User: The target is the capsid protein of Cacao yellow mosaic virus.

Target sequence: MSSDLILAPQPLINTKASELPSQSGSPPPEIVYPFQFTIASLGVEPTADFVSIAAQAAITAYTSLYRHAILTDLQAIIHPNGYAPAFPTSVALAWVPYNSTATAAKILDVFGGQEFCVGGSINSTSPIIVPCPLTNINPIIKDSVTYTDTPKLLIYSTAPSYSTSATCTLTIRGKVRLHSPLLSSSSS

Starting binder: GEAERRYLEELDRFSREERPEIYERYQRIDRAMGLNPADDEAWNRLAAAMIAVQFEMYELFLERYPEVVEAYLEEDR

Computed backbone of the complex, before any changes:
Amino acid sequence: MSSDLILAPQPLINTKASELPSQSGSPPPEIVYPFQFTIASLGVEPTADFVSIAAQAAITAYTSLYRHAILTDLQAIIHPNGYAPAFPTSVALAWVPYNSTATAAKILDVFGGQEFCVGGSINSTSPIIVPCPLTNINPIIKDSVTYTDTPKLLIYSTAPSYSTSATCTLTIRGKVRLHSPLLSSSSS
Amino acid sequence: GEAERRYLEELDRFSREERPEIYERYQRIDRAMGLNPADDEAWNRLAAAMIAVQFEMYELFLERYPEVVEAYLEEDR
Repeated sequence: MSSDLILAPQPLINTKASELPSQSGSPPPEIVYPFQFTIASLGVEPTADFVSIAAQAAITAYTSLYRHAILTDLQAIIHPNGYAPAFPTSVALAWVPYNSTATAAKILDVFGGQEFCVGGSINSTSPIIVPCPLTNINPIIKDSVTYTDTPKLLIYSTAPSYSTSATCTLTIRGKVRLHSPLLSSSSS
Repeated sequence: GEAERRYLEELDRFSREERPEIYERYQRIDRAMGLNPADDEAWNRLAAAMIAVQFEMYELFLERYPEVVEAYLEEDR
């Protein structure tokens, strides 16, 4: 028997980078925090929704500790599962500024809006990565002013096939650079 | 302000010149994350490694140049 059996030497501690334990004591004055969190399970019911990135608990847990927070990477990922080949799912996504009046039902009317047919007998079941264009949508979550044009993801999915289980998961990944901490310690 | 700029400049110099082995680990992790692994568990392992390497560098910098860190924290008060 080969000794190639792969053991996870310890469980994966976190399913999302933004949920990693904070170090005790004062946070570093500057840090890049990677994050990942799940925002939807799709394929059972029609979905029309949006997600404001700056408002997510996984993000605010760290941005509340710093004066400045800037997204340096941001993407949505569609993860098909084992049901996707039998139950294709239509998923439409668009990245827009938070103050955009665009609606999920009209994603294909939005510049950069895309629709994917996930699964089925003809479509790939590989994950689909949809990057946010941070050159066009304000990456600055926080500084000395409040911004209303930070990233928002519009989500529209129809479920024309009747699956009793979700066929894909939608996650958000990225990195946020944090600096200028609000909690300072004086060591006089 | 001035203390923040000094902190960022000195930390960057410290990383590249005094602890290049830790800086190279950070760069390798960052590049691996930039390849955008489809596996969520792979991403989370890289994320944990990125946080850990940054804390390692920060703790060494704080030990070596505490006055730079303290000046920044005073400016931010």

The structures and binding effects discussed here, however plausible, are computed rather than measured.

What happens with serine in place of the binder's Asn36, threonine in place of Gln54, glutamine in place of Phe55 and isoleucine in place of Val69?

Advisor: The calculation strongly disfavors this step, so the starting binder remains the reference, the best design so far. Thr54 lacks glutamine's hydrogen bond to the target's Val32 backbone, and polar Gln55 leaves target Pro28 and Ile31 for Pro21 and Gln23. Both losses plausibly hurt, though four substitutions and a shifted pose blur the cause.

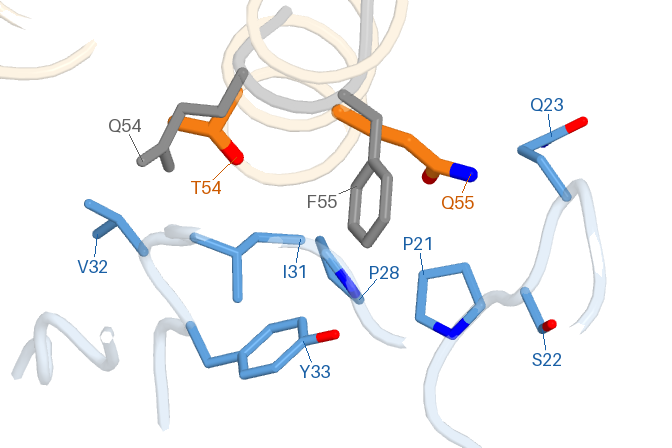
Glutamine in place of Phe55 and threonine in place of Gln54 near target Pro28, Ile31 and Val32, with old side chains gray, new ones orange and target residues blue. Only one of the repeated predictions is pictured each time, with dashes for its possible hydrogen bonds; the text goes by what most predictions agree on, which may be fewer bonds.

User: And phenylalanine in place of Met50, with tyrosine in place of Phe55?

Advisor: This pair is favored and becomes the reference. The binder shifts, and Phe50 adds target Val32 to the existing Pro34 and Lys175 contacts. Tyr55 keeps target Pro28 and Ile31 while reaching Pro21 and Gln23. Broader aromatic packing may explain the gain, but neither substitution is isolated.

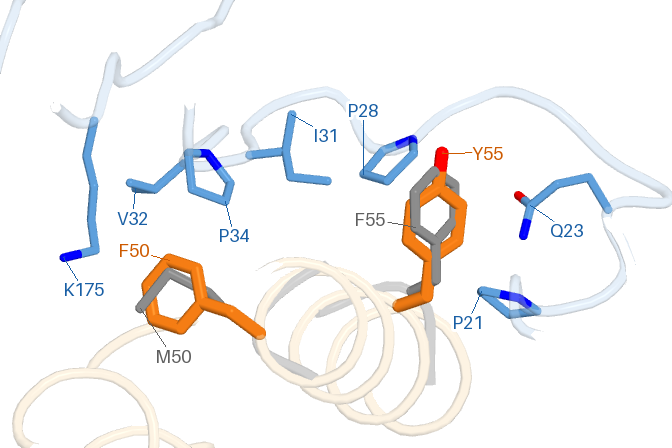
Tyrosine in place of Phe55 and phenylalanine in place of Met50, near target Pro28, Val32 and Pro34.

User: What about lysine in place of Leu11, isoleucine in place of Pro37, glutamate in place of Ala48 and serine in place of Asp76?

Advisor: They are slightly favored, and all carry forward. Lys11 forms a salt bridge with target Glu30, which leucine only grazes, and Ile37 adds nonpolar packing against target Ile77, Pro127 and Ile129. Losses may offset these gains: Glu48 leaves target Thr15, and Ser76 gives up a salt bridge to target Arg67 while keeping its backbone hydrogen bond there.

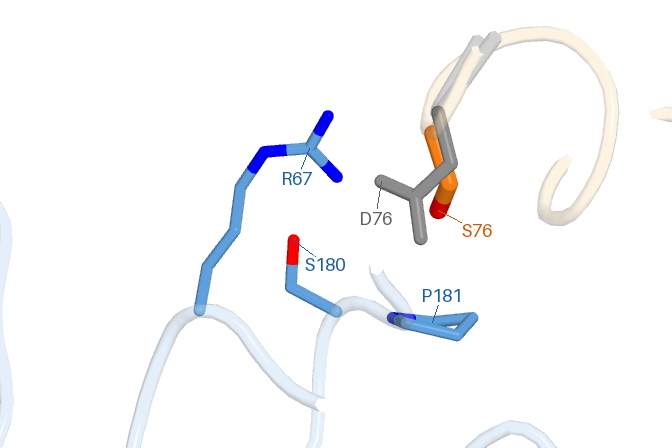
Serine in place of Asp76, beside target Arg67, Ser180 and Pro181.

User: How about tryptophan in place of Arg25, tyrosine in place of Trp43 and methionine in place of Tyr72?

Advisor: The calculation is indifferent, and the reference stays. Trp25 finds target Leu5. Tyr43 still lies against target Gln36 and Arg173, suggesting that a smaller ring can serve. Met72 loses tyrosine's hydrogen bonds but retains contact with target Pro29.

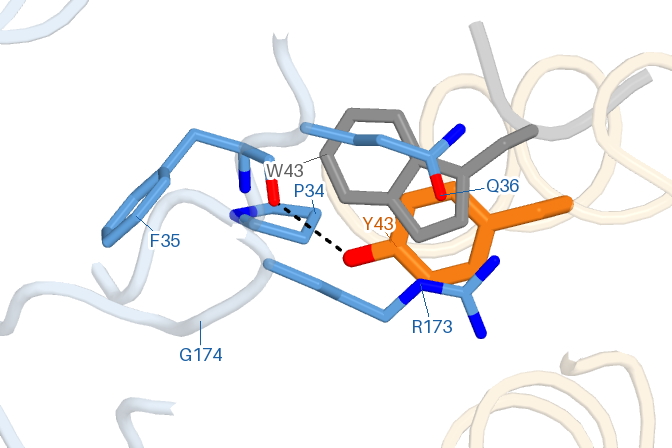
Tyrosine in place of Trp43, beside target Phe35, Gln36 and Arg173.

User: Phenylalanine in place of Tyr26, tryptophan in place of Asp30, phenylalanine in place of Ala38 and tyrosine in place of Arg77?

Advisor: This set is strongly disfavored. Trp30 touches target Lys175 but cannot replace aspartate's salt bridge to it, and Phe38 brings a large ring against target Ile77, His79 and Pro127. The lost charge pair and added bulk could explain both the outcome and the altered pose.

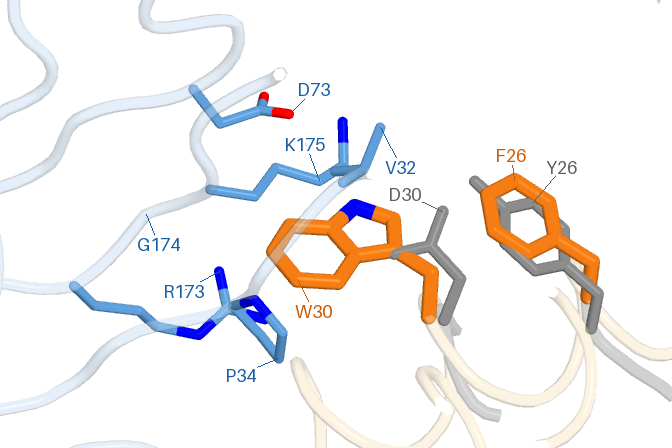
Tryptophan in place of Asp30 and phenylalanine in place of Tyr26, near target Val32, Asp73 and Lys175.

User: What of tryptophan in place of Tyr26, methionine in place of Ala49, valine in place of Tyr55 and methionine in place of Tyr72?

Advisor: The calculation disfavors them. Where Tyr55 covers target Pro27, Pro28 and Ile31, valine meets only Pro21, perhaps being too short for that nonpolar patch. The binder also moves and loses its salt bridge to target Glu30, so the blame may be shared.

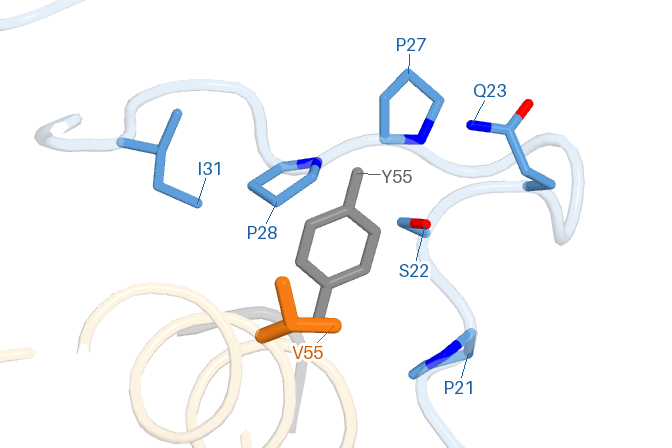
Valine in place of Tyr55, near target Pro21, Pro28 and Ile31.

User: And glutamate in place of Arg45, with methionine in place of Phe50?

Advisor: The result is about level with the reference. Glu45 merely brushes target Ile6, while Met50 reaches target Val32, Pro34 and Lys175 just as phenylalanine does. Either hydrophobic side chain seems adequate here.

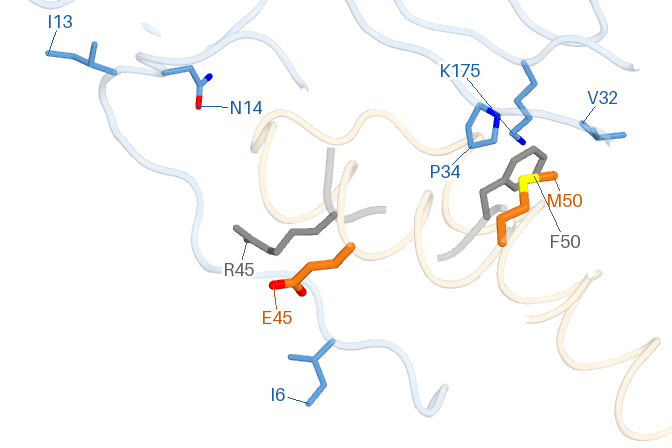
Methionine in place of Phe50 and glutamate in place of Arg45, with target Ile6, Val32, Pro34 and Lys175.

User: Tyrosine in place of Lys11, glutamate in place of Arg25, tryptophan in place of Leu46 and methionine in place of Gln54?

Advisor: Together they are heavily disfavored by the calculation. Tyr11 forfeits the salt bridge to target Glu30, and Met54 cannot donate a hydrogen bond to the target's Val32 backbone. In the shifted pose, new packing by Trp46 against target Pro34 and Lys175 apparently fails to compensate.

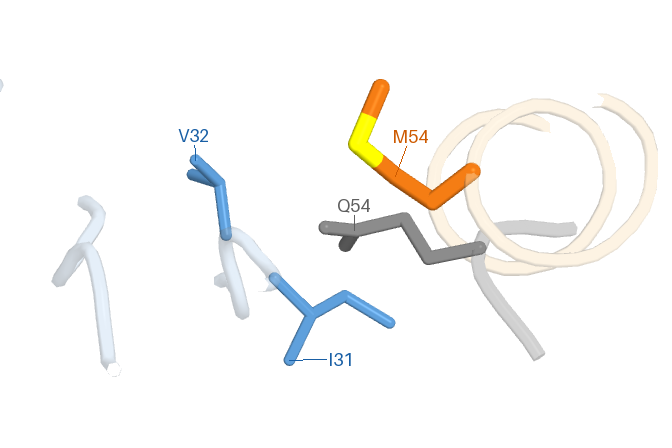
Methionine in place of Gln54, beside target Ile31 and Val32.

User: What about phenylalanine in place of Tyr55 and aspartate in place of Ser76?

Advisor: Restoring these starting residues is neither favored nor disfavored. Phe55 holds target Pro28 and Ile31, so tyrosine's hydroxyl looks dispensable. Asp76 regains the salt bridge to target Arg67, without evident benefit.

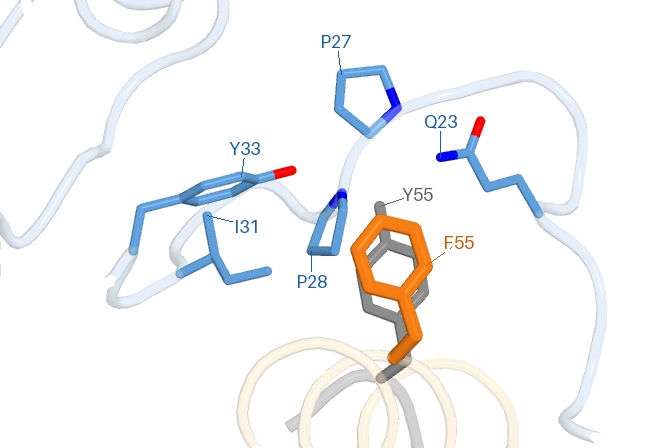
Phenylalanine in place of Tyr55, near target Gln23, Pro28 and Ile31.

User: Leucine in place of Tyr55, with phenylalanine in place of Tyr58?

Advisor: The calculation sees little difference. Leu55 keeps only target Pro28, while Phe58 retains target Pro28 and Pro29 and adds Leu20. A ring at binder position 55 thus seems optional, at least in this pairing.

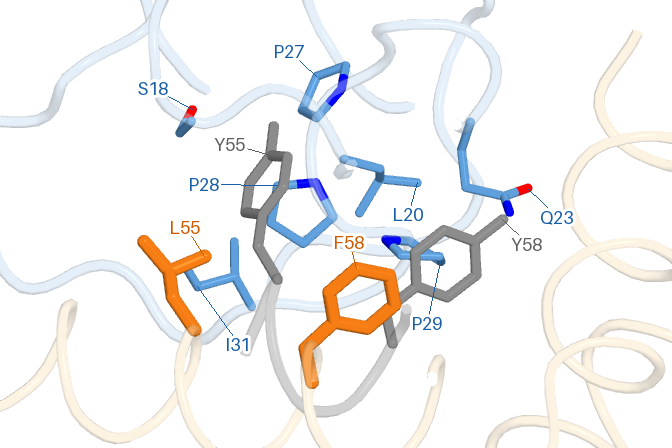
Leucine in place of Tyr55 and phenylalanine in place of Tyr58, near target Leu20, Pro28 and Pro29.

User: How do glutamate in place of Asp30, tryptophan in place of Met33 and phenylalanine in place of Ile37 fare?

Advisor: They are disfavored. Glu30 and Trp33 preserve their predecessors' main contacts, but Phe37 loses isoleucine's packing against target Ile77, Pro127 and Ile129. The binder repositions, and its Asp40 loses a salt bridge to target Arg173. Three enlarged side chains may be too much for this region.

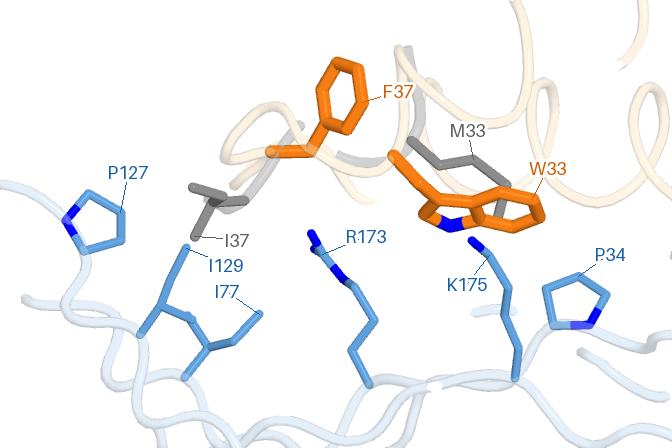
Phenylalanine in place of Ile37 and tryptophan in place of Met33, near target Pro34, Ile129 and Arg173.

User: And tyrosine in place of Lys11, with phenylalanine in place of Tyr55?

Advisor: The calculation disfavors this pair. The pose changes, and Tyr11 finds no lasting contact to replace the salt bridge with target Glu30. Since Phe55 still covers target Pro28 and Ile31 and is tolerated in an earlier step, losing lysine is the likelier cause.

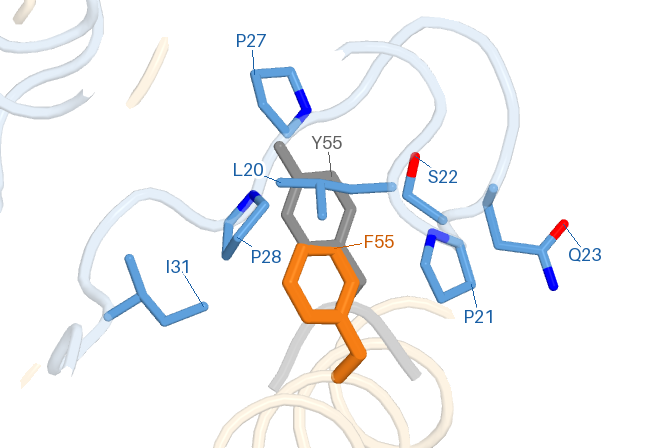
Phenylalanine in place of Tyr55, with target Leu20, Pro21, Pro28 and Ile31.

User: Histidine in place of Arg45, valine in place of Ala49 and phenylalanine in place of Ser76?

Advisor: This step comes out roughly even. His45 stays off the target, Val49 reaches target Ile13 and Leu20, and Phe76 spreads over target Arg67, Ser180, Pro181 and Leu183 but loses the backbone hydrogen bond. The extra packing brings no net predicted gain.

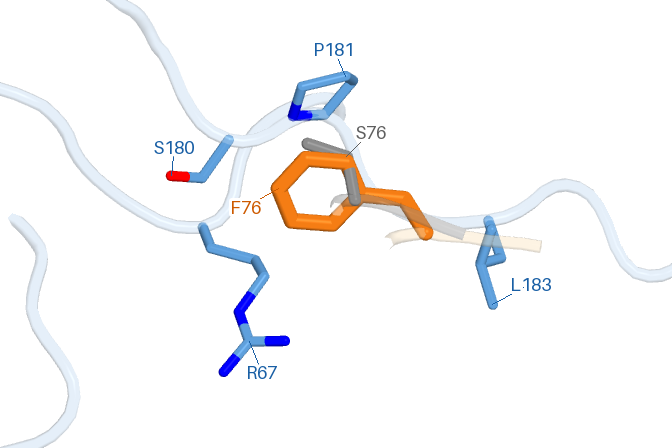
Phenylalanine in place of Ser76, beside target Arg67, Pro181 and Leu183.

User: What about glycine in place of Ala32 and glutamate in place of Ala52?

Advisor: The calculation has no real preference. Neither alanine has a stable target contact, nor does Gly32, and Glu52 only skims target Leu12 and Thr15. Both positions probably lie outside the working interface.

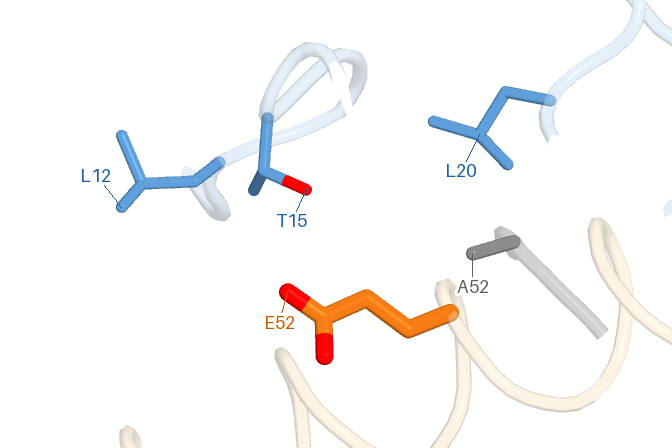
Glutamate in place of Ala52, near target Leu12, Thr15 and Leu20.

User: Phenylalanine in place of Met33, with glutamine in place of Ser76?

Advisor: The outcome is essentially unchanged, and the reference stands. Phe33 rests on target Pro34 and Lys175 as methionine does. Gln76 adds a side-chain hydrogen bond to target Arg67, but this binder position appears to accept very different chemistries about equally.

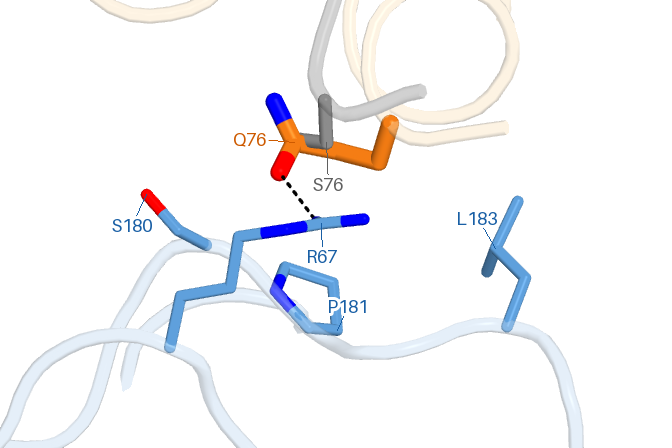
Glutamine in place of Ser76, beside target Arg67, Ser180 and Pro181.

User: How about histidine in place of Asp40, asparagine in place of Arg45, tyrosine in place of Phe50 and aspartate in place of Tyr72?

Advisor: That combination is disfavored by the calculation. The pose shifts, though Tyr50 keeps phenylalanine's partners. His40 trades the salt bridge with target Arg173 for a hydrogen bond to target Gln36, and short, charged Asp72 abandons target Pro29 and Ser180. Either loss could be responsible.

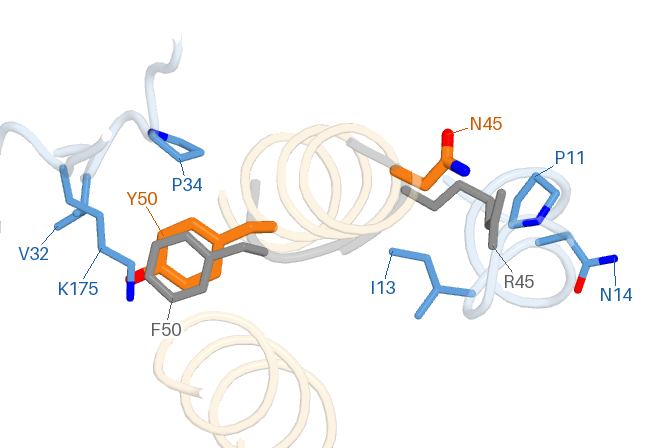
Tyrosine in place of Phe50 and asparagine in place of Arg45, with target Pro11, Val32, Pro34 and Lys175.

User: And glutamate in place of Leu35, serine in place of Asn44 and leucine in place of Ile51?

Advisor: The calculation slightly favors this step, making it the reference. Leu51 adds target Ile31 to the Tyr33 and Pro34 contacts, Ser44 loses a hydrogen bond to target Gln36, and Glu35 has no steady partner. Leucine may fit the nonpolar strand better, though the binder also resettles and no substitution earns sole credit.

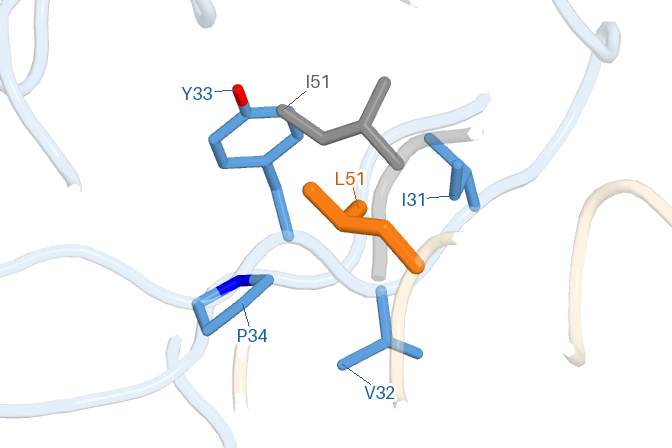
Leucine in place of Ile51, beside target Ile31, Tyr33 and Pro34.

User: Which design comes out best, and what does this target want?

Advisor: The latest reference is best, strongly favored over the start and with a confidently predicted interface. It carries Lys11, Glu35, Ile37, Ser44, Glu48, Phe50, Leu51, Tyr55 and Ser76.

Final binder: GEAERRYLEEKDRFSREERPEIYERYQRIDRAMGENIADDEAWSRLAEAFLAVQYEMYELFLERYPEVVEAYLEESR

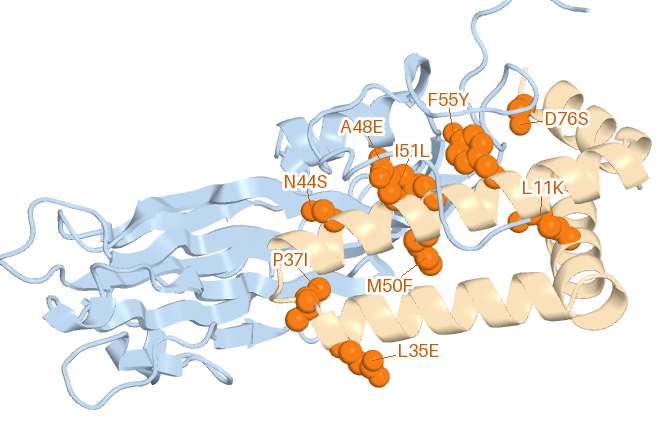
The whole final complex, with the target pale blue, the binder pale orange and side chains that differ from the start as orange spheres.

The predictions favor hydrophobic cover for the target's stretch from Pro28 to Pro34. On the binder, that means an aromatic at 43, phenylalanine or methionine at 50, leucine or isoleucine at 51, and sizable, largely nonpolar side chains at 55, 58 and 72. Among them sits Gln54, hydrogen bonding to the target's Val32 backbone, while the binder's Ile37 covers target Ile129.

Around this core they favor complementary charges, with binder Lys11, Asp30 and Asp40 facing target Glu30, Lys175 and Arg173, respectively. Binder positions 45 and 76 appear permissive.

Although the evidence comes from combined substitutions, the predictions argue against removing those charge pairs or Gln54, placing valine or glutamine at 55 or aspartate at 72, and crowding positions 30, 37 and 38 with large rings.